The target was TusB, a subunit of a bacterial sulfurtransferase complex: MAMLHIVNKSPFERVAFESCLNHASAGDSILMIEDAAVGAVKNTRFSESIEAALKDKSVYVLSGDLAARGLSEDRIITGVTAVDYAGFVDLTVDNDTTQSWL

The starting binder was an antibody Fv: VH: QVQLVQSGAEVKKPGSSVKVSCKASGGNLRFSRISWVRQAPGQGLEWMGGILFLFGAANYAQKFQGRVTITADESTSTAYMELSSLRSEDTAVYYCARHLQQESGDTIETTNALAIWGQGTTVTVSS VL: QSALTQPASVSASPGQSITISCTGTSSDVRNLKFVSWYQQHPGKAPKLLIFDVSKRASGVSHRFSGSKSGNTASLTISGLQAEDEADYYCASRGKKGSIVFGTGTKVTVL

Predicted starting complex, target first:
């Protein structure tokens, strides 16, 4: 029923992040990992797009990837959920299909 | 050209463990999912668990929870399935199978279908 | 959760069509999501025939088709050939990313 979208490239360097936001359907989940984690931070040019997605989608960021980049969780956009490894595993098995954005 | 090559047949005693390897070649490995499926002699297919190479995210059938460990090593393109506390009922052919990936430009969609199968590894548990 | 139920065997003569059913219970509606079908010749690994209910895998003959109605998925083999003699399994998605296989059907070409 629902799809998990995984994005691993920075929105400041690649269009995949924006394409994912435009492609995802209501009820889908979006997970930012690796360099994409920097897109979860407040007050960027992508904040409005993520805030719009949050209206009908679930948006996640891997907490380990935030920490690896020196970003505290209090700096992420309100409504975006930081997940640990267990939460990552749950996302990968709780969704019907996975689409990975390169 | 996507292939899965499994380790060779094993003969084991009850109470021991077996670890079967499954080396993947071709395709996009990082977002690949591998399942392990076994088949006892004359019996049907039974899913044991699977793993996504990305961060080694594994999940297990409830029947095998606590006895099976599935791991992946992205650097060697190899998945492993280890089954402990072996019993005669664990005698079977063990398959690894790669989930179908559909590439479309900048994206890869991974589904539940098992598109590429290893050749199978026979594990015989006897005294 | 029960296995997906298939007939134990089906037989027909060359050139005929057969249909193999794969039935879940009401609790198995989610198990019929993304139904796939596999062919297995003796001593060999399974081969994917059909995924997502009705899509043929690459290189699979158009003689194989899949469908679903309610809690029953079906594999149809038209123009039956001797090489189609094999075991056939359906599969669907189960809970927590699991895969639930059907009980298997032996197809005999008379």
């Amino acid at each position: 029923m629902a799809m998990l979208h995984i994005v691993n490239k920075s929105p400041f360097e690649r269009v995949a992040f924006e394409s994912c936001l435009n492609h995802a359907s209501a009820g889908d989940s979006i997970l930012m990992i690796e360099d994409a984690a920097v897109g979860a931070v407040k007050n960027t040019r992508f904040s409005e797009s993520i805030e719009a997605a949050l209206k009908d989608k679930s948006v996640y960021v891997l907490s380990g990837d935030l920490a690896a980049r020196g970003l505290s969780e209090d700096r992420i956009i309100t409504g975006v959920t930081a997940v640990d490894y267990a939460g990552f595993v749950d996302l990968t098995v709780d969704n019907d299909t996975t689409q990975s954005w390169l | 050209q996507v292939q899965l090559v499994q380790s060779g047949a094993e003969v084991k005693k009850p109470g021991s463990s077996v670890k079967v390897s499954c080396k993947a070649s071709g395709g996009n490995l990082r977002f690949s999912r591998i399942s392990w499926v076994r088949q006892a002699p004359g019996q049907g297919l039974e899913w044991m668990g699977g793993i996504l190479f990305l961060f080694g995210a594994a999940n297990y059938a409830q029947k095998f929870q606590g006895r099976v460990t599935i791991t992946a090593d992205e650097s060697t393109s190899t998945a492993y399935m280890e089954l402990s506390s072996l019993r005669s009922e664990d005698t079977a052919v063990y398959y690894c199978a790669r989930h179908l990936q559909q590439e479309s430009g900048d994206t890869i969609e991974t589904t539940n279908a098992l598109a590429i199968w290893g050749q199978g590894t026979t594990v015989t548990v006897s005294s | 959760q029960s296995a997906l139920t298939q007939p134990a065997s089906v037989s027909a003569s060359p050139g005929q069509s057969i249909t193999i059913s794969c039935t879940g219970t009401s609790s198995d509606v989610r198990n019929l999501k993304f139904v796939s079908w596999y062919q297995q010749h003796p001593g060999k690994a399974p081969k994917l025939l059909i995924f997502d209910v009705s899509k043929r895998a690459s290189g699979v003959s158009h003689r194989f088709s899949g469908s679903k109605s309610g809690n029953t998925a079906s594999l149809t083999i038209s123009g039956l050939q001797a090489e189609d003699e094999a075991d056939y399994y359906c599969a669907s998605r189960g809970k927590k990313g699991s895969i639930v296989f059907g009980t298997g059907t032996k197809v005999t070409v008379l």

The site had two parts. Heavy CDR-H2 lay against a mostly hydrophobic patch formed by target Ile6, Ile33, Leu62, Tyr85 and Phe88. CDR-H3 paired, backbone to backbone, with the target's C-terminal stretch from Thr98 to Leu102, while the light chain met target Val93 through Thr97.

The structures and effects here all came from computed predictions, and real binding may differ. Numbering runs sequentially along each chain, and antibody residues are marked heavy or light. Each candidate was built on the current lead, initially the starting antibody, and its mutations were kept only if it came out ahead.

We begin with heavy I108F + heavy T110V + light R93F, which made the antibody a far poorer predicted binder. Heavy Ile108 and Thr110 had paired with the target strand, and light Arg93 had formed a salt bridge with target Asp96, which phenylalanine cannot do. No reliable pose emerged, so the cause was uncertain.

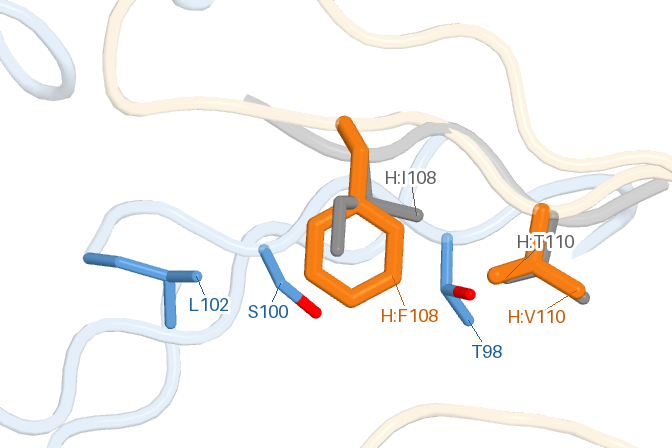
Heavy I108F + T110V near target Thr98, Ser100 and Leu102, with old side chains gray, new ones orange and target residues blue. These views use one predicted model apiece and draw its polar contacts as dashes; a bond that most other predictions lack is treated as absent in the text.

With heavy L52E + L54M + F55P, predicted affinity sank far below the current lead's. Heavy Pro55 lost phenylalanine's contacts with target Ile33 and Leu62, heavy Met54 missed target Ile6, and heavy Glu52 only grazed target Thr92. The hydrophobic patch was probably left underfilled.

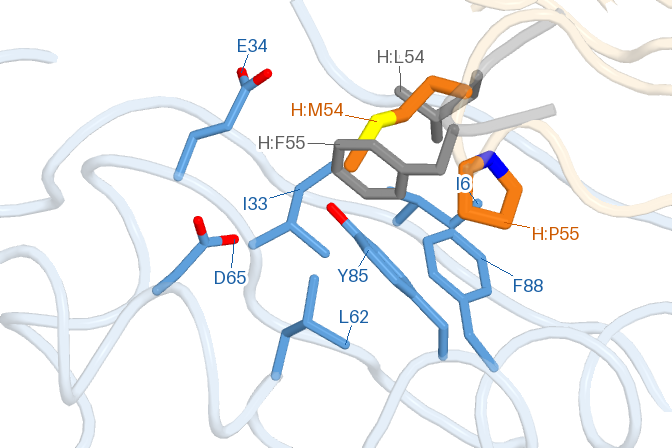
Heavy F55P + L54M beside target Ile6, Ile33, Leu62, Tyr85 and Phe88.

If tested, heavy F31M + I108F + T110H should come out far behind. Heavy Phe31 and Ile108 had both rested against target Leu102, so that corner may have been disturbed, but the complex could not be modelled with confidence.

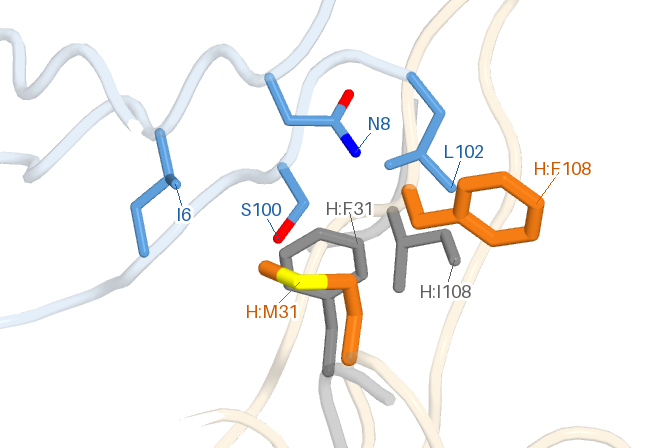
Heavy I108F + F31M near target Ser100 and Leu102.

Heavy F31M + T107L + I108A gave reason to expect much weaker binding. Again the placement was uncertain. Leucine could not supply heavy Thr107's hydrogen bond to target Gln99, and alanine offered less than heavy Ile108 to cover target Leu102.

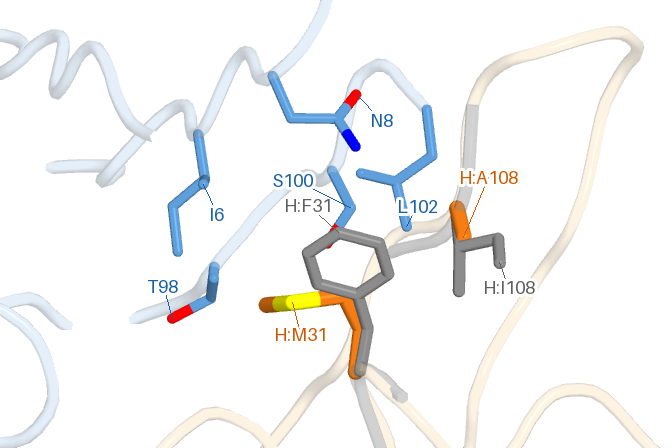
Heavy F31M + I108A near target Ser100 and Leu102.

Versus the current lead, heavy F55Y + light F34L + light G97N was predicted to bind about equally well. Heavy Tyr55 kept most of the ring's packing and hydrogen-bonded to target Asp65. Light Leu34 added target Met1, and light Asn97 reached target Thr92's backbone. Heavy-chain contacts with target Tyr85 and Thr92 were lost, perhaps offsetting the gains.

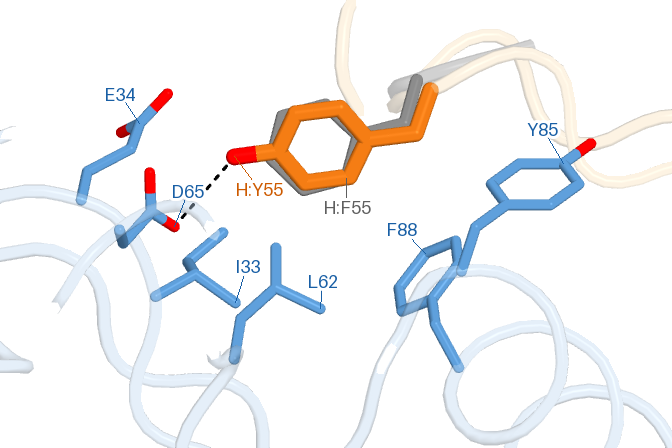
Heavy F55Y among target Ile33, Leu62, Asp65, Tyr85 and Phe88.

Heavy L52F + heavy F55E + light K96S made a poorer predicted binder. Heavy Phe52 found target Ile6 and Phe88, but heavy Glu55 put a negative charge near target Glu34 and Asp65, and light Ser96 gave up the salt bridge to target Asp94. Both electrostatic changes plausibly hurt.

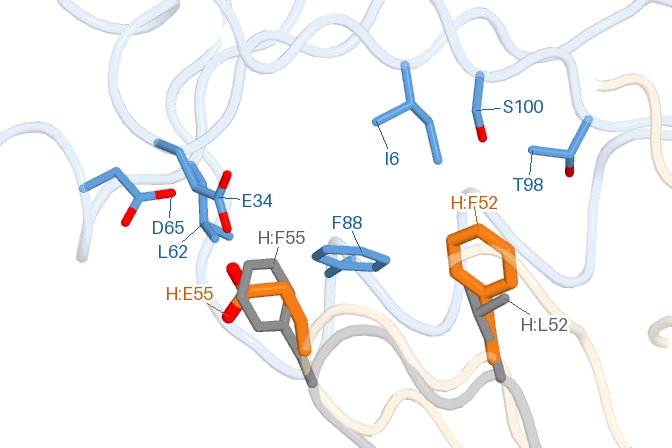
Heavy F55E + L52F near target Ile6, Glu34, Asp65 and Phe88.

For heavy F55Y + heavy T110K + light G97A, computed affinity fell far below the current lead's, with no dependable pose. Since the tyrosine had been tolerated before, suspicion fell on the other two positions, which had both made backbone bonds to the target.

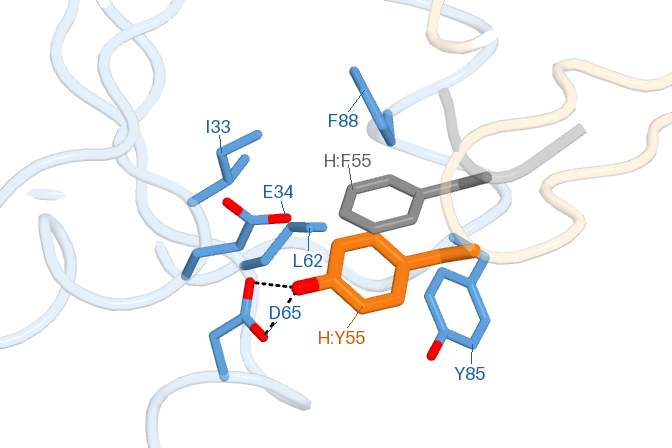
Heavy F55Y near target Ile33, Leu62, Asp65 and Phe88.

Heavy S104T + T110V + N112Q should, if tested, come out ahead, and it became the current lead. Heavy Gln112, longer than asparagine, gained a hydrogen bond to target Asp96's backbone. Heavy Val110 kept its pairing with target Thr98, and valine generally suits strands. Heavy 104 had no lasting contact either way. No one mutation could be credited.

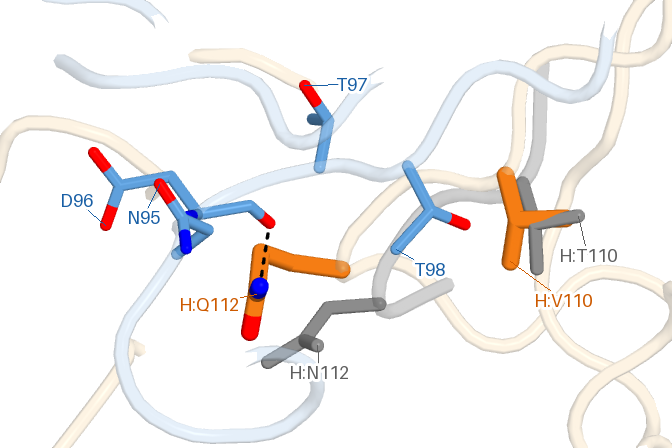
Heavy T110V + N112Q beside target Asp96, Thr97 and Thr98.

Heavy F55Y + heavy D106E + light L32F was expected to strengthen binding, and all three were carried forward. Heavy Tyr55 preserved the aromatic packing while adding bonds to target Asp65 and Tyr85, a sensible fit for a hydrophobic patch with an acidic rim. Heavy Glu106 kept the backbone bond to target Leu102, and light 32 stayed out of steady contact. The tyrosine was a plausible contributor, though never tested alone.

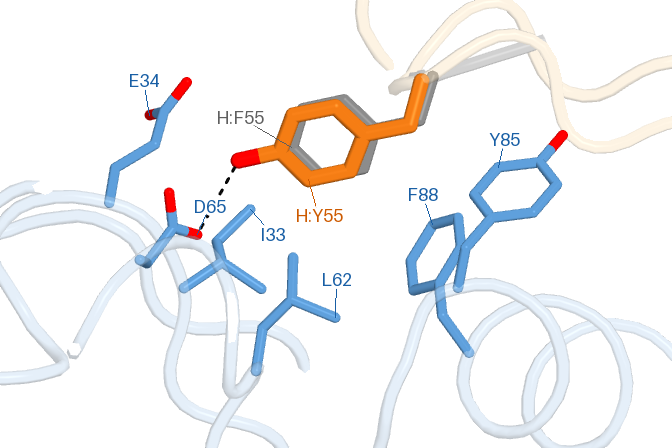
Heavy F55Y with target Ile33, Leu62, Asp65, Tyr85 and Phe88.

Against that lead, heavy R33G + Y55R + V110I bound far worse in the model. Heavy Arg55 formed a salt bridge with target Asp65 and heavy Ile110 stayed paired, but heavy Gly33 lost arginine's bond to target Thr92's backbone. Heavy Leu54 also left target Phe88. The new charge pair apparently could not compensate.

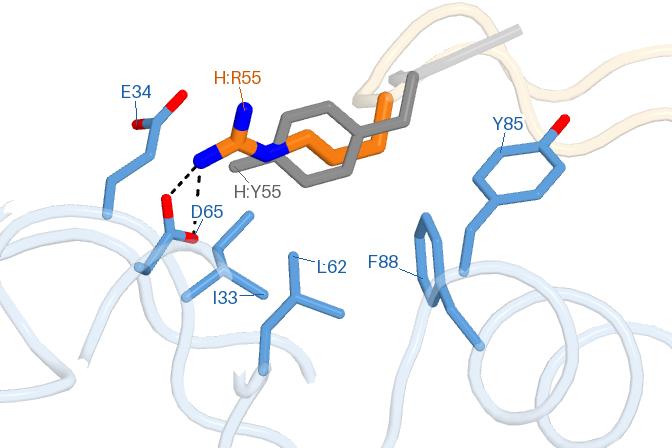
Heavy Y55R beside target Glu34, Asp65 and Phe88.

Heavy F31Y + G56N + T111L made a roughly equivalent predicted binder. Heavy Tyr31 kept its packing and added a hydrogen bond to target Asn8, and heavy Asn56 retained its backbone bond to target Tyr85. However, heavy Tyr55 lost its own bond there, and heavy Leu111 loosened from target Thr97.

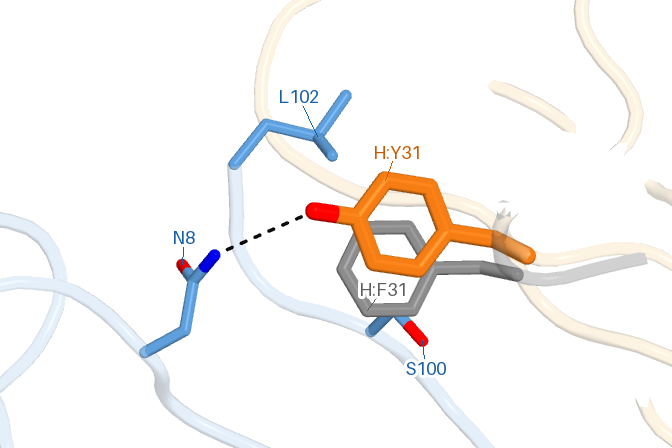
Heavy F31Y beside target Asn8, Ser100 and Leu102.

With heavy E106S + E109H + Q112Y, affinity probably stayed level. Heavy His109 packed against target Met3, Thr97 and Gln99, which glutamate had only brushed, and heavy Ser106 added a bond to target Leu102. Meanwhile, heavy Tyr112 traded its bond to target Asp96 for packing, and heavy Tyr55 left target Ile33.

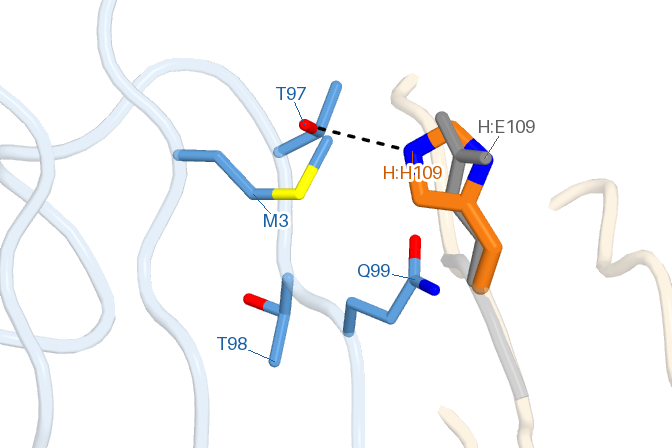
Heavy E109H near target Met3, Thr97 and Gln99.

Heavy G105P + E109T + T111G was predicted to come out ahead, and it took over as the current lead. Heavy Thr109 replaced glutamate's glancing contacts with a hydrogen bond to target Gln99. Heavy Pro105 still only skimmed target Leu102, and heavy Gly111 gave up packing on target Thr97. The loop's shape may have improved, though the contacts could not show that.

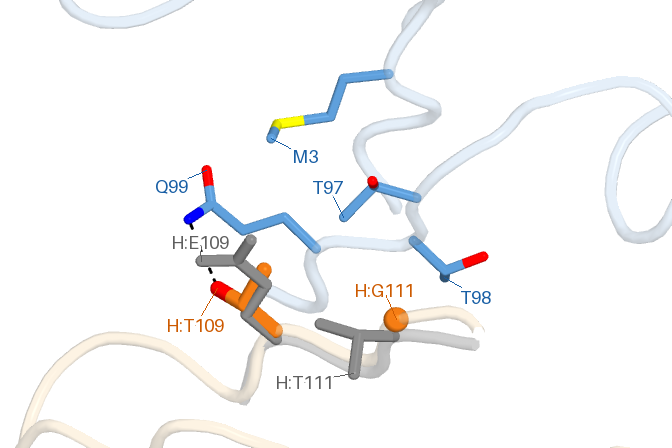
Heavy E109T + T111G near target Thr97, Thr98 and Gln99.

Heavy G56H + E106I + I108T gave grounds to expect much weaker binding. All three kept their backbone bonds, and heavy Ile106 gained target Trp101. But the smaller, polar heavy Thr108 no longer covered target Leu102, and heavy Leu54 lost target Phe88, suggesting that backbone pairing alone was insufficient.

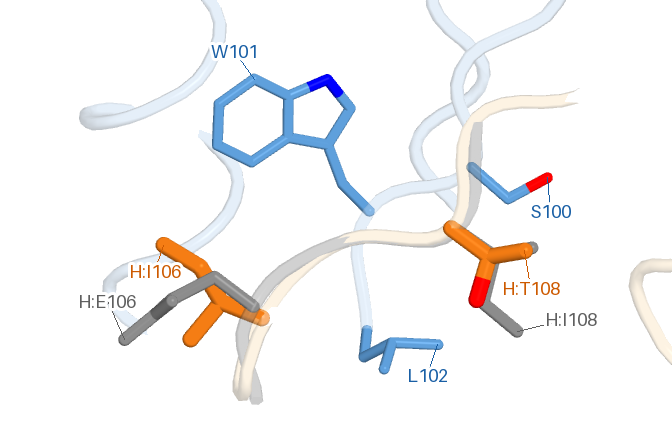
Heavy I108T + E106I along target Ser100, Trp101 and Leu102.

Versus the current lead, heavy N59V + heavy T109L + light G97R was modelled to bind far worse. Heavy Val59 still touched target Val93, but heavy Leu109 could not hydrogen-bond to target Gln99. Light Arg97 exchanged glycine's backbone pairing with target Val93 for side-chain bonds to target Asn95 and Asp96, possibly a poor trade.

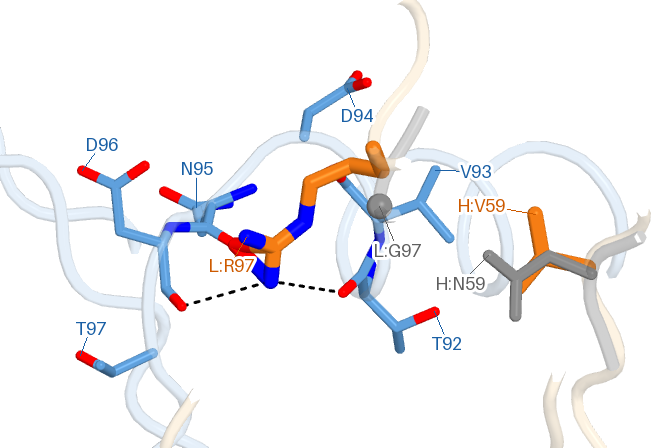
Light G97R + heavy N59V near target Val93, Asn95 and Asp96.

Heavy I108N + heavy T109N + light K33L made a poorer predicted binder. Heavy Asn109 kept the bond to target Gln99, and light 33 hardly met the target before or after. The clearest loss was heavy 108's packing against target Leu102, again with a polar replacement.

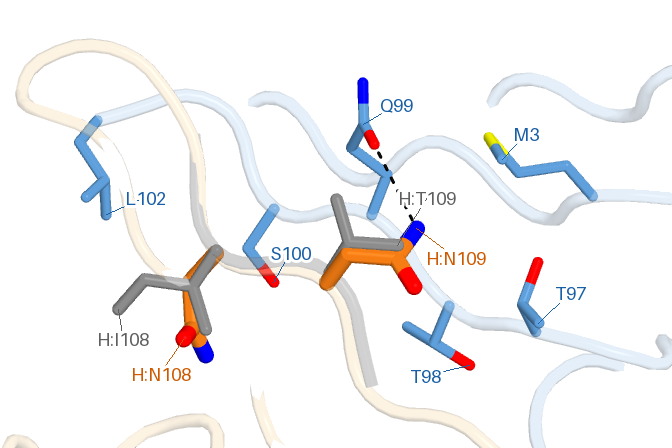
Heavy I108N + T109N along target Gln99, Ser100 and Leu102.

For heavy Y55G + heavy T109R + light F34R, affinity probably dropped below the current lead's. Heavy Arg109 still bonded to target Gln99, and light Arg34 gained a salt bridge to target Asp96, although light Arg93 lost its own. Glycine removed the ring from the hydrophobic patch, the likeliest cost.

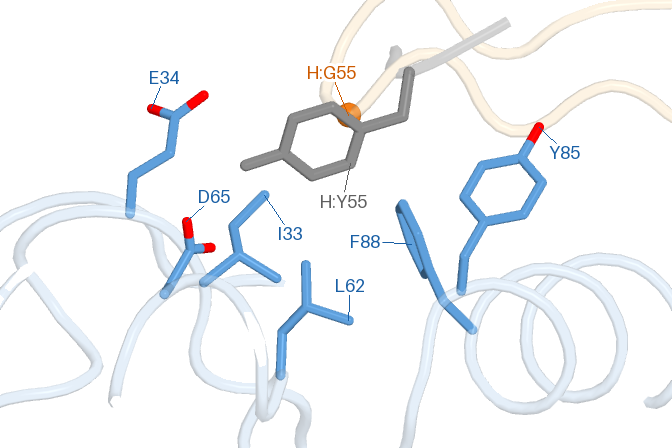
Heavy Y55G near target Ile33, Leu62, Asp65 and Phe88.

Heavy R30W + Y55G + T107I should, if tested, fall far behind. Heavy Ile107 preserved packing on target Gln99 and Trp101, but heavy Trp30 lost the salt bridge to target Glu34. Heavy Gly55 again vacated the patch, and new contacts from its neighbours seemingly could not make up for these losses.

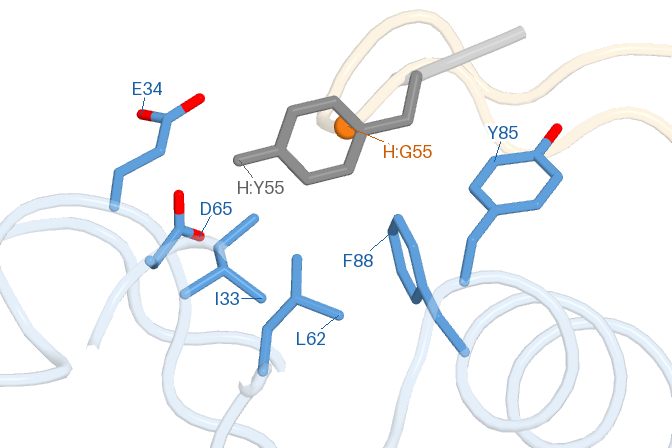
Heavy Y55G near target Ile33, Glu34, Tyr85 and Phe88.

The best design overall carried heavy F55Y + S104T + G105P + D106E + E109T + T110V + T111G + N112Q, together with light L32F. It was predicted to bind far better than the start, with a confidently modelled interface.

Its sequence was: VH: QVQLVQSGAEVKKPGSSVKVSCKASGGNLRFSRISWVRQAPGQGLEWMGGILFLYGAANYAQKFQGRVTITADESTSTAYMELSSLRSEDTAVYYCARHLQQETPETITVGQALAIWGQGTTVTVSS VL: QSALTQPASVSASPGQSITISCTGTSSDVRNFKFVSWYQQHPGKAPKLLIFDVSKRASGVSHRFSGSKSGNTASLTISGLQAEDEADYYCASRGKKGSIVFGTGTKVTVL

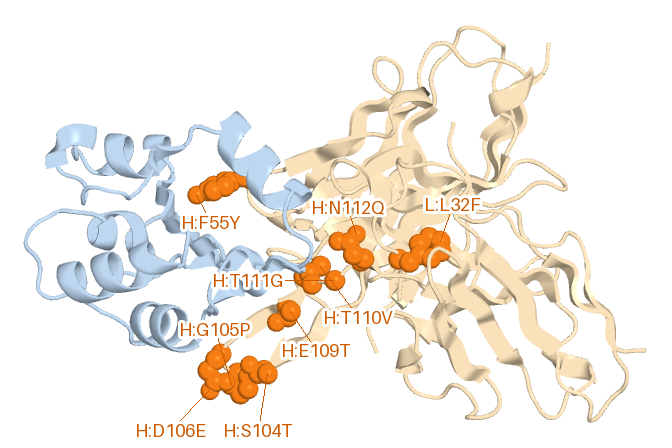
The final complex, with the target pale blue, the binder pale orange and the mutated side chains as orange spheres.

So what did this target want? Mutations always came in groups, so these lessons are inferences. At the hydrophobic patch, the predictions favored heavy Leu54 against target Phe88 and an aromatic ring at heavy 55, with tyrosine also reaching target Asp65. Along the C-terminal strand, they favored backbone pairing through heavy 106, 108 and 110, with isoleucine at 108 covering target Leu102 alongside an aromatic heavy 31. The best design also had a small polar side chain at heavy 109, valine at 110, and glutamine at 112 reaching the target's backbone.

Around the edges, the predictions favored keeping heavy Arg30, light Lys96 and light Arg93 opposite target Glu34, Asp94 and Asp96, and keeping the backbone bonds to target Thr92 and Val93 from heavy Arg33 and light Gly97. They argued against glycine, proline or a charged residue at heavy 55, against replacing heavy Ile108, and against giving up hydrophobic packing for an extra polar contact.